# Fitting a minibinder to an aromatic surface on a Clostridium amidase

How does a small, acidic binder cover exposed aromatic rings while also satisfying the polar loops around them? That was the problem posed by this site on an N-acetylmuramoyl-L-alanine amidase family protein from Clostridium. All structures and binding effects described here were predicted by computation, and none was measured.

Target sequence: MNDGYSHWIKDARGWWLRYSDGTWPMGNTGAFHWEKVNGRWWAFGAEGYLSTGWIYDTLYQGWFYMDENQGMLTGWQFINGKWYYLNSNQDGSAGIMYSKRRTPDGWYVKEDGSWDEEAGR

Starting minibinder, 94 residues: DEDRTVNVIVNYYDRDGDERVLAKEITATVSDGGRLSATVEFDDDDGVDRDDPDDYLIVFVEDEDGDIIARQAFRATDLDDDGRIEVTAIIDDQ

Predicted starting complex, target first:
Amino acid sequence: MNDGYSHWIKDARGWWLRYSDGTWPMGNTGAFHWEKVNGRWWAFGAEGYLSTGWIYDTLYQGWFYMDENQGMLTGWQFINGKWYYLNSNQDGSAGIMYSKRRTPDGWYVKEDGSWDEEAGR
Amino acid sequence: DEDRTVNVIVNYYDRDGDERVLAKEITATVSDGGRLSATVEFDDDDGVDRDDPDDYLIVFVEDEDGDIIARQAFRATDLDDDGRIEVTAIIDDQ
């Protein structure tokens, strides 16, 4: 049972979040509504459904990886056979994929975000 | 009628998006009903380019305990003629 402000609903199209006043969050074209629920960040698209997998948010100008069960992933993640670093700072930039730069622990990621094993530290 | 205070942190990024080039922090008050409405203003010395469609802002809200409870992103072109943006959030059930 939700604590009175929001609860998850699943229908034929996917998961969405319903507020106690009967409304629900929606993103815009190319941008998402970000909601923190039970300590995890979730992204809802323009039709109000929970997004999963890789998403690009045009306002953040960045990629995020959304897990259906864990929400927004952070840190080093192994996704579809490649390693990526998703910003782990505890701030508003959390989750944004590093690209074409060194990670805080010194590894290089390529423009597509994948770890450049040959560059080293 | 007891108001809560929150910090609103605004990080401005240039067209590369890899580095924050400016940060602002304000203290704001949450009104009855747990809603935040705060105005963040950039002046000429801040060096923002509100006509650049590739510049953007990430805004997040910290509660009194330092927990992040809201976040939004804006384009630099969302700043108004006075260099301001309005940040809104629902902050309830604390």
């Amino acid at each position: 049972m939700n604590d009175g402000y929001s609860h998850w609903i699943k229908d034929a199209r996917g998961w969405w979040l319903r507020y106690s006043d009967g409304t629900w969050p929606m993103g815009n074209t190319g941008a998402f509504h970000w909601e923190k629920v039970n300590g995890r960040w979730w992204a809802f698209g323009a039709e109000g459904y929970l997004s999963t997998g890789w998403i690009y948010d045009t306002l953040y100008q960045g990629w995020f990886y959304m897990d259906e069960n864990q929400g927004m992933l952070t840190g080093w993640q192994f996704i579809n056979g490649k390693w990526y670093y998703l910003n782990s700072n505890q701030d508003g930039s959390a989750g944004i994929m590093y690209s074409k730069r060194r990670t805080p622990d010194g590894w290089y990621v390529k423009e597509d975000g994948s770890w450049d094993e040959e560059a080293g530290r | 009628d007891e108001d809560r205070t929150v910090n609103v942190i605004v990080n401005y990024y240039d067209r590369d998006g890899d580095e924050r080039v400016l940060a602002k922090e304000i203290t704001a008050t949450v009104s009855d009903g747990g809603r935040l409405s705060a105005t963040v203003e950039f002046d000429d010395d801040d060096g923002v380019d509100r006509d650049d469609p590739d510049d953007y802002l990430i805004v997040f809200v910290e509660d009194e305990d330092g927990d992040i409870i809201a976040r939004q992103a804006f384009r630099a072109t969302d700043l108004d003629d006075d260099g301001r943006i309005e940040v809104t959030a629902i902050i309830d059930d604390q």

In the starting model, binder strands 4 and 5 lay across target W34, W41, L59, Y60 and the loop around G92, while binder loops reached target Y5 and R101. Each variant was built from the running best and compared with it. Replacements always refer to the binder.

## Strands 4 and 5 and their neighbours

Y56N/R71V was expected to hurt binding badly. Binder Y56 had rested against target Y60 and Q61. Binder R71 had lain against target W34, W41 and Y60, hydrogen bonding to Y60 and the backbone of G92 and A94. The variant could not be placed reliably on the target. Valine has neither arginine's reach nor its donors, a plausible cause, though either replacement could have contributed.

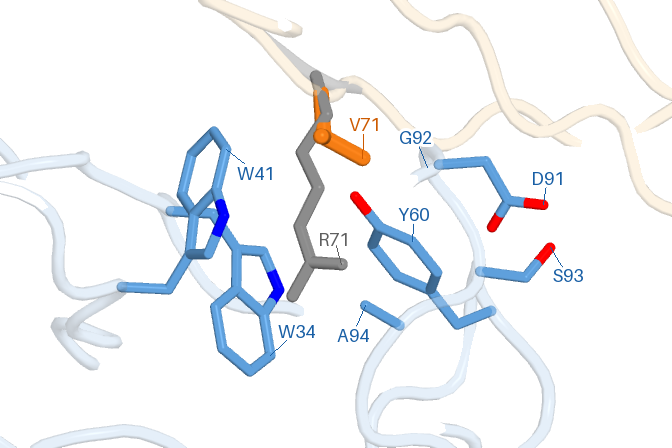
R71V laid onto the earlier pose near target W34, W41 and Y60, with the old side chain gray, the new one orange and target residues blue. Only one of the repeated predictions is pictured each time, with dashes for its possible hydrogen bonds; a bond that most other predictions lack is treated as absent in the text.

I68S/Q72Y was also expected to hurt severely, and its binding geometry was uncertain. Binder I68 had contacted target W41 and D91 and made a backbone hydrogen bond to K36, whereas binder Q72 only grazed target Y60. Serine may have left W41 poorly covered, but the added tyrosine could also have interfered.

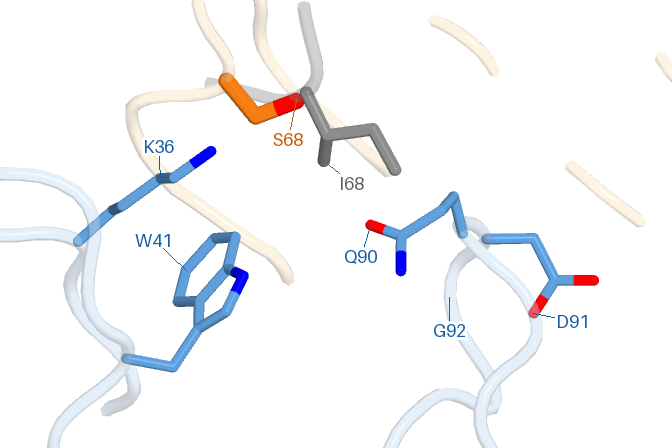
I68S beside target K36, W41 and D91.

For Y13R/R71E, the expectation was again that binding would be badly hurt. Binder Y13 had only brushed target S93, making R71 the likelier source of trouble. Glutamate cannot donate arginine's hydrogen bonds, and aromatic faces generally favor cations over anions. With no dependable complex to inspect, this remained an inference.

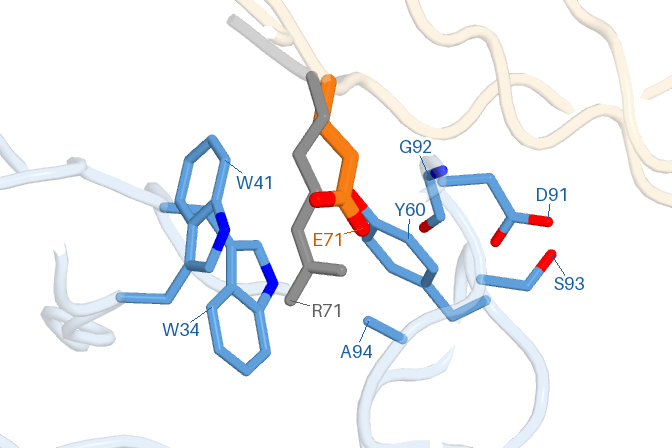
R71E laid onto the earlier pose among target W34, W41, Y60, G92 and A94.

A73E alone was expected to hurt greatly. The binder's alanine had tucked its methyl against target L59 and Y60, and the variant had no convincing bound arrangement. Glutamate probably brought too much bulk, an unwelcome charge, or both to this hydrophobic contact.

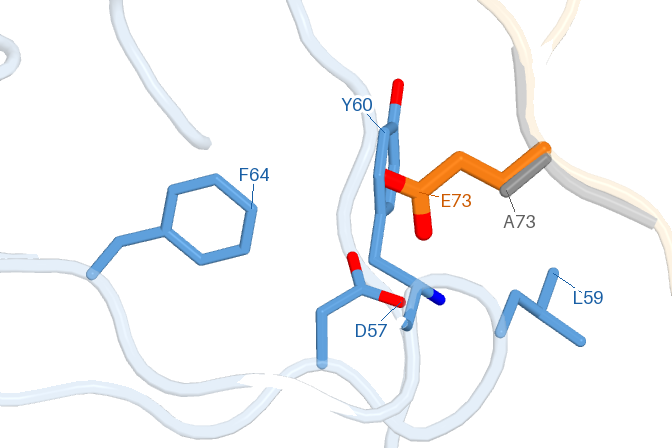
A73E laid onto the earlier pose near target D57, L59, Y60 and F64.

Y56W/D92Q was expected to hurt by a wide margin. It altered both the binder ring beside target Y60 and Q61 and the aspartate against target Y5. The larger indole might have fitted poorly, but the new contacts could not be established and neither replacement was tested alone.

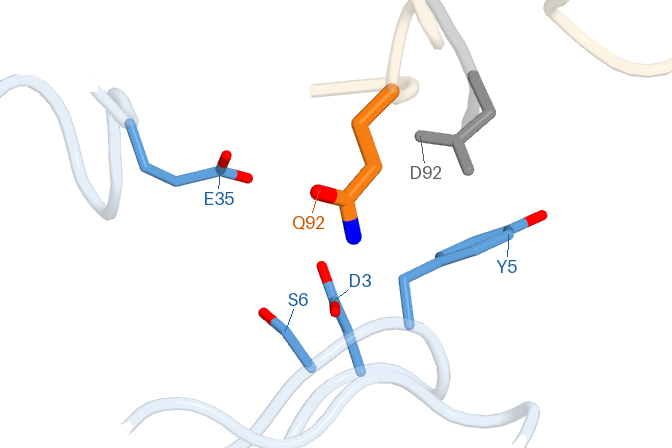
D92Q laid onto the earlier pose beside target Y5, S6 and E35.

With Y13E/F60P, binding was expected to be severely hurt. Binder F60 had covered target D91 and G92, while binder Y13 was peripheral. Proline removes both the ring and a backbone NH, so it may have disturbed strand 4, although the glutamate's share was unknown. No trustworthy placement emerged.

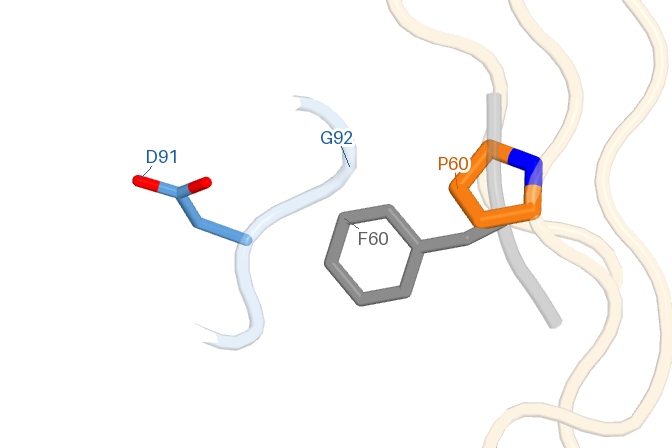
F60P next to target D91 and G92.

D55T/A73M was likewise expected to hurt heavily, leaving the complex unresolved. Binder D55 had made only glancing contact with target Q61. Methionine is hydrophobic but much longer than alanine, so crowding at target L59 and Y60 would fit both this result and A73E, though D55T could not be excluded. The starting design remained the running best.

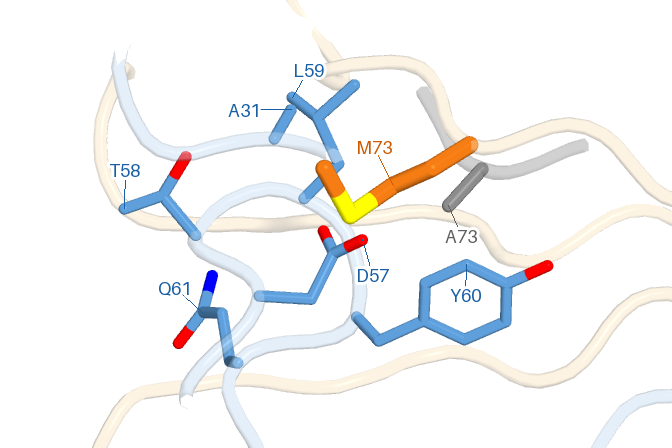
A73M laid onto the earlier pose near target T58, L59, Y60 and Q61.

## The flanking loops and the aromatic cluster

D18Y/D92N was expected to help, and it became the running best. Binder N92 hydrogen bonded to target S6, where aspartate had leaned on Y5. An amide can donate hydrogen bonds and carries no charge, which may have suited a spot near target E35. Binder Y18 found no lasting partner and gave up D18's backbone hydrogen bond to target R101. Binder D54 also lost its backbone bond to target Q61, and binder R71 its packing against target G92. These mixed changes did not reveal which replacement supplied the gain.

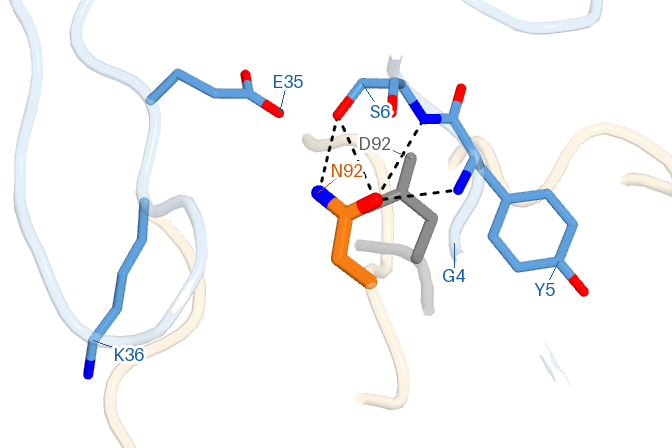
D92N near target Y5, S6 and E35, with the old binder laid onto the new pose.

Y56R/R71M was expected to hurt drastically. Binder Y56 had contacted target Q61, and binder R71 had still linked the target's aromatic cluster to the backbone of G92 and A94. Methionine offers a long, flexible chain without the charge or donors. That could explain why no reliable complex formed in the model, but the pair left the effect of Y56R open.

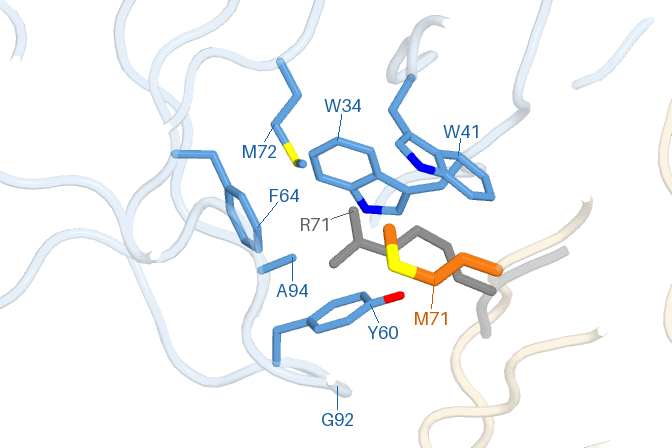
R71M among target W34, W41, Y60, G92 and A94.

The single replacement R20Y was expected to help and was carried forward. Binder R20 had no persistent target contact, and the tyrosine merely skimmed target D91. The larger change was at nearby binder Y18, which now lay against target Y98 and hydrogen bonded to the backbone of M97 and S99. The benefit may therefore have been indirect, with Y20 helping its loop settle against the target.

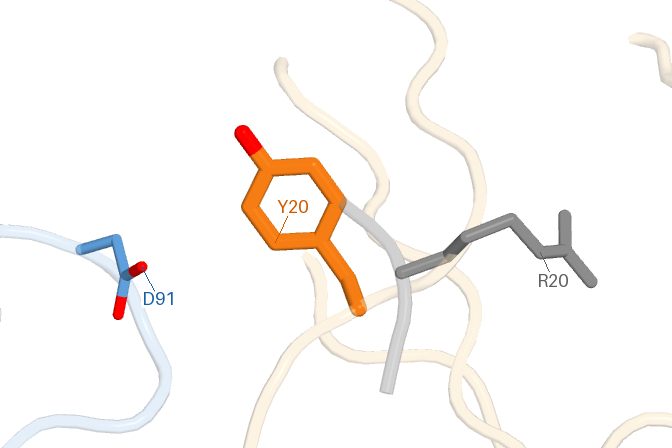
R20Y beside target D91, with the old binder laid onto the new pose.

On its own, R71M was expected to hurt severely. Replacing the arginine that met target W34, W41 and Y60 was enough to leave the binder without a credible position. Hydrophobic length apparently could not substitute for a guanidinium group, which can interact with rings while donating hydrogen bonds to backbone carbonyls. The same reasoning fitted the variants containing valine and glutamate here.

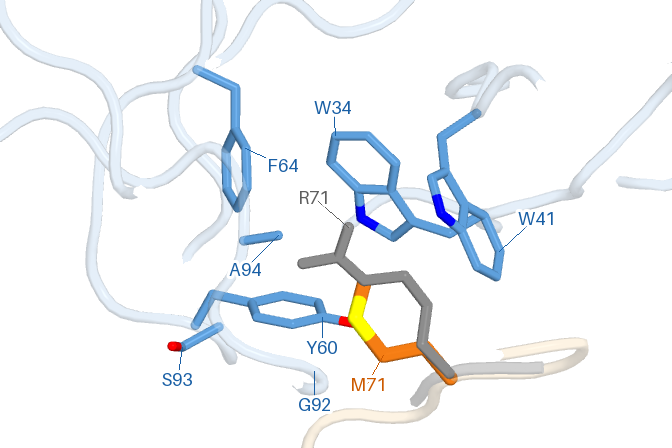
R71M laid onto the earlier pose near target W34, W41, Y60 and G92.

## Strand 4 and the rim of the site

E62Q was expected neither to help nor to hurt, and it was not kept. Neither side chain at this strand 4 position engaged the target consistently, so removing the charge had no evident interaction to alter.

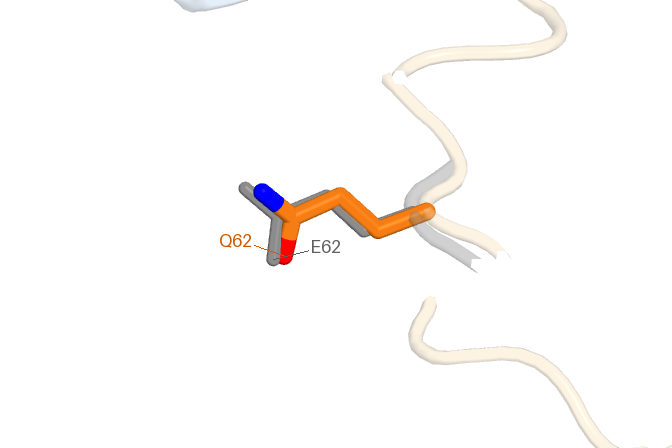
E62Q, with no target residue close enough to be drawn.

G33N/Y56R was expected to help, and both replacements joined the running best. Binder position 33 had no stable target contact before or after. Binder R56 kept the tyrosine's contact with target Q61, added packing against L59 and hydrogen bonded to the backbone of T58 and L59. Binder I58 lost contact with target S93, and the bond from binder D54's backbone to target Q61, which came and went between models, dropped out. Arginine's reach and donors offered the likelier explanation, although G33N was not separated from it. The earlier Y56R/R71M result therefore probably reflected the loss of R71.

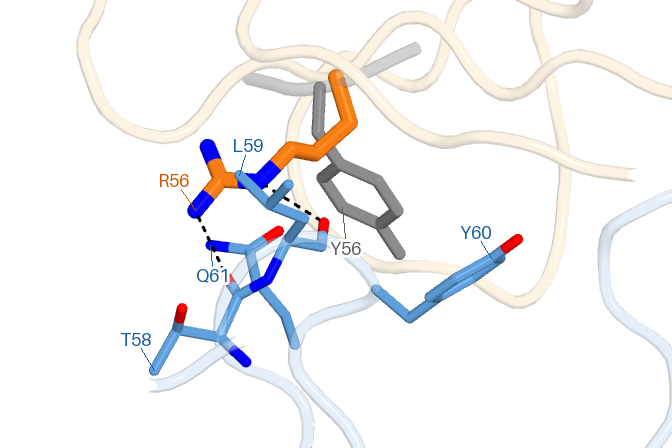
Y56R alongside target T58, L59, Y60 and Q61.

A70R/Q94R was expected to hurt and was set aside. Binder A70 had lightly touched target W41, and arginine made only marginal contacts with H33, W34 and W41. At the binder's C terminus, R94 hydrogen bonded to target Y5 in place of glutamine's packing. Elsewhere, binder D16 lost its salt bridge to target R101 and binder Y18 its packing against target Y98. Those losses may have outweighed the new bond.

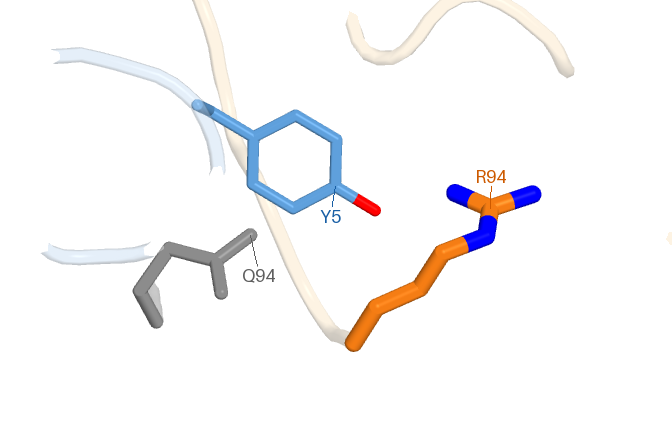
Q94R beside target Y5, with the old binder laid onto the new pose.

Q72E/D93K was expected to make little difference, so the running best stood. Binder position 72 grazed target Y60 with either side chain. Binder K93 rested on target Y5, whereas aspartate had just brushed G4. Both positions seemed tolerant of a change in charge, unless opposing effects cancelled.

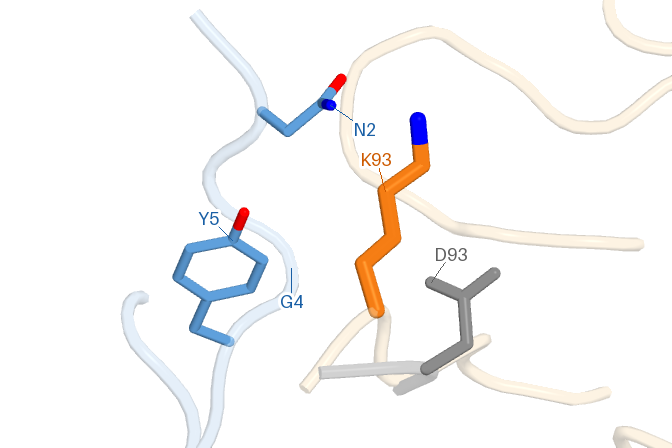
D93K near target N2, G4 and Y5.

Y18D/R56K was expected to leave binding about level and was not adopted. Binder D18 exchanged the tyrosine's contacts with target M97, Y98 and S99 for a salt bridge to R101, while binder D16 lost its own bridge to that residue. Binder K56 bonded to the backbone of target Y60 instead of T58 and L59, and lay against Y60 and Q61. Binder D54 regained its backbone bond to target Q61. One polar network appeared to have replaced another of similar value.

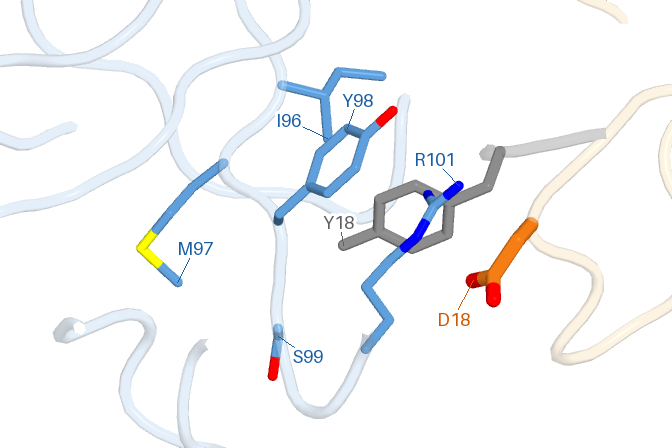
Y18D beside target M97, Y98, S99 and R101.

For F60Y, no appreciable change in binding was expected, and phenylalanine stayed. Either binder ring covered target D91 and G92, and the hydroxyl gained no hydrogen bond to the target. The shared flat surface was probably what mattered against this glycine-containing loop.

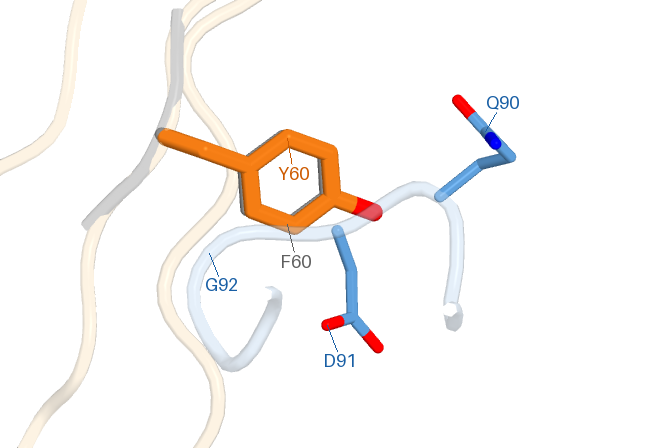
F60Y against target Q90, D91 and G92.

## The whole interface

The overall best design carried D18Y/R20Y/G33N/Y56R/D92N and was predicted to bind far better than the start.

Final sequence: DEDRTVNVIVNYYDRDGYEYVLAKEITATVSDNGRLSATVEFDDDDGVDRDDPDDRLIVFVEDEDGDIIARQAFRATDLDDDGRIEVTAIINDQ

In its confidently modelled interface, binder N92 contacted target Y5 and hydrogen bonded to E35, rather than to its earlier partner S6. Binder R35 formed a salt bridge with target D21, and binder I90 lay against target Y19.

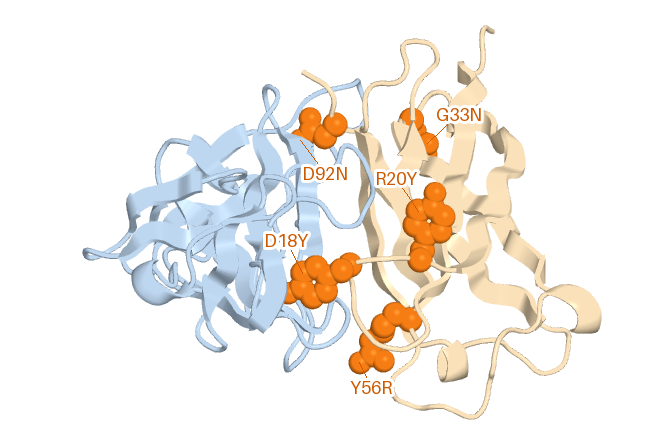
The final complex, with the target pale blue, the binder pale orange and side chains that differ from the start as orange spheres.

The predictions most clearly favored arginine at binder position 71, spanning target W34, W41 and Y60 and the backbone of G92 and A94. Around it, they favored a small side chain at 73 and an aromatic ring at 60, either phenylalanine or tyrosine. Binder I58 and I68 supplied hydrophobic cover, although I58 was never varied and I68 changed only in a pair.

Toward the rim, the favored designs had a long, positively charged donor at binder position 56 to reach the target backbone around L59, tyrosine at 20, and asparagine at 92. At 18, tyrosine together with R56 did about as well as aspartate with K56. Of these rim preferences, only Y20 was isolated.

The predictions argued against replacing binder R71 or putting glutamate at 73. With the doubt that attends paired replacements, they also disfavored methionine at 73, proline at 60, serine at 68, asparagine or tryptophan at 56, and arginines at 70 and 94 together. Overall, they favored preserving the central strand contacts while adding hydrogen bonds to the target's exposed loops.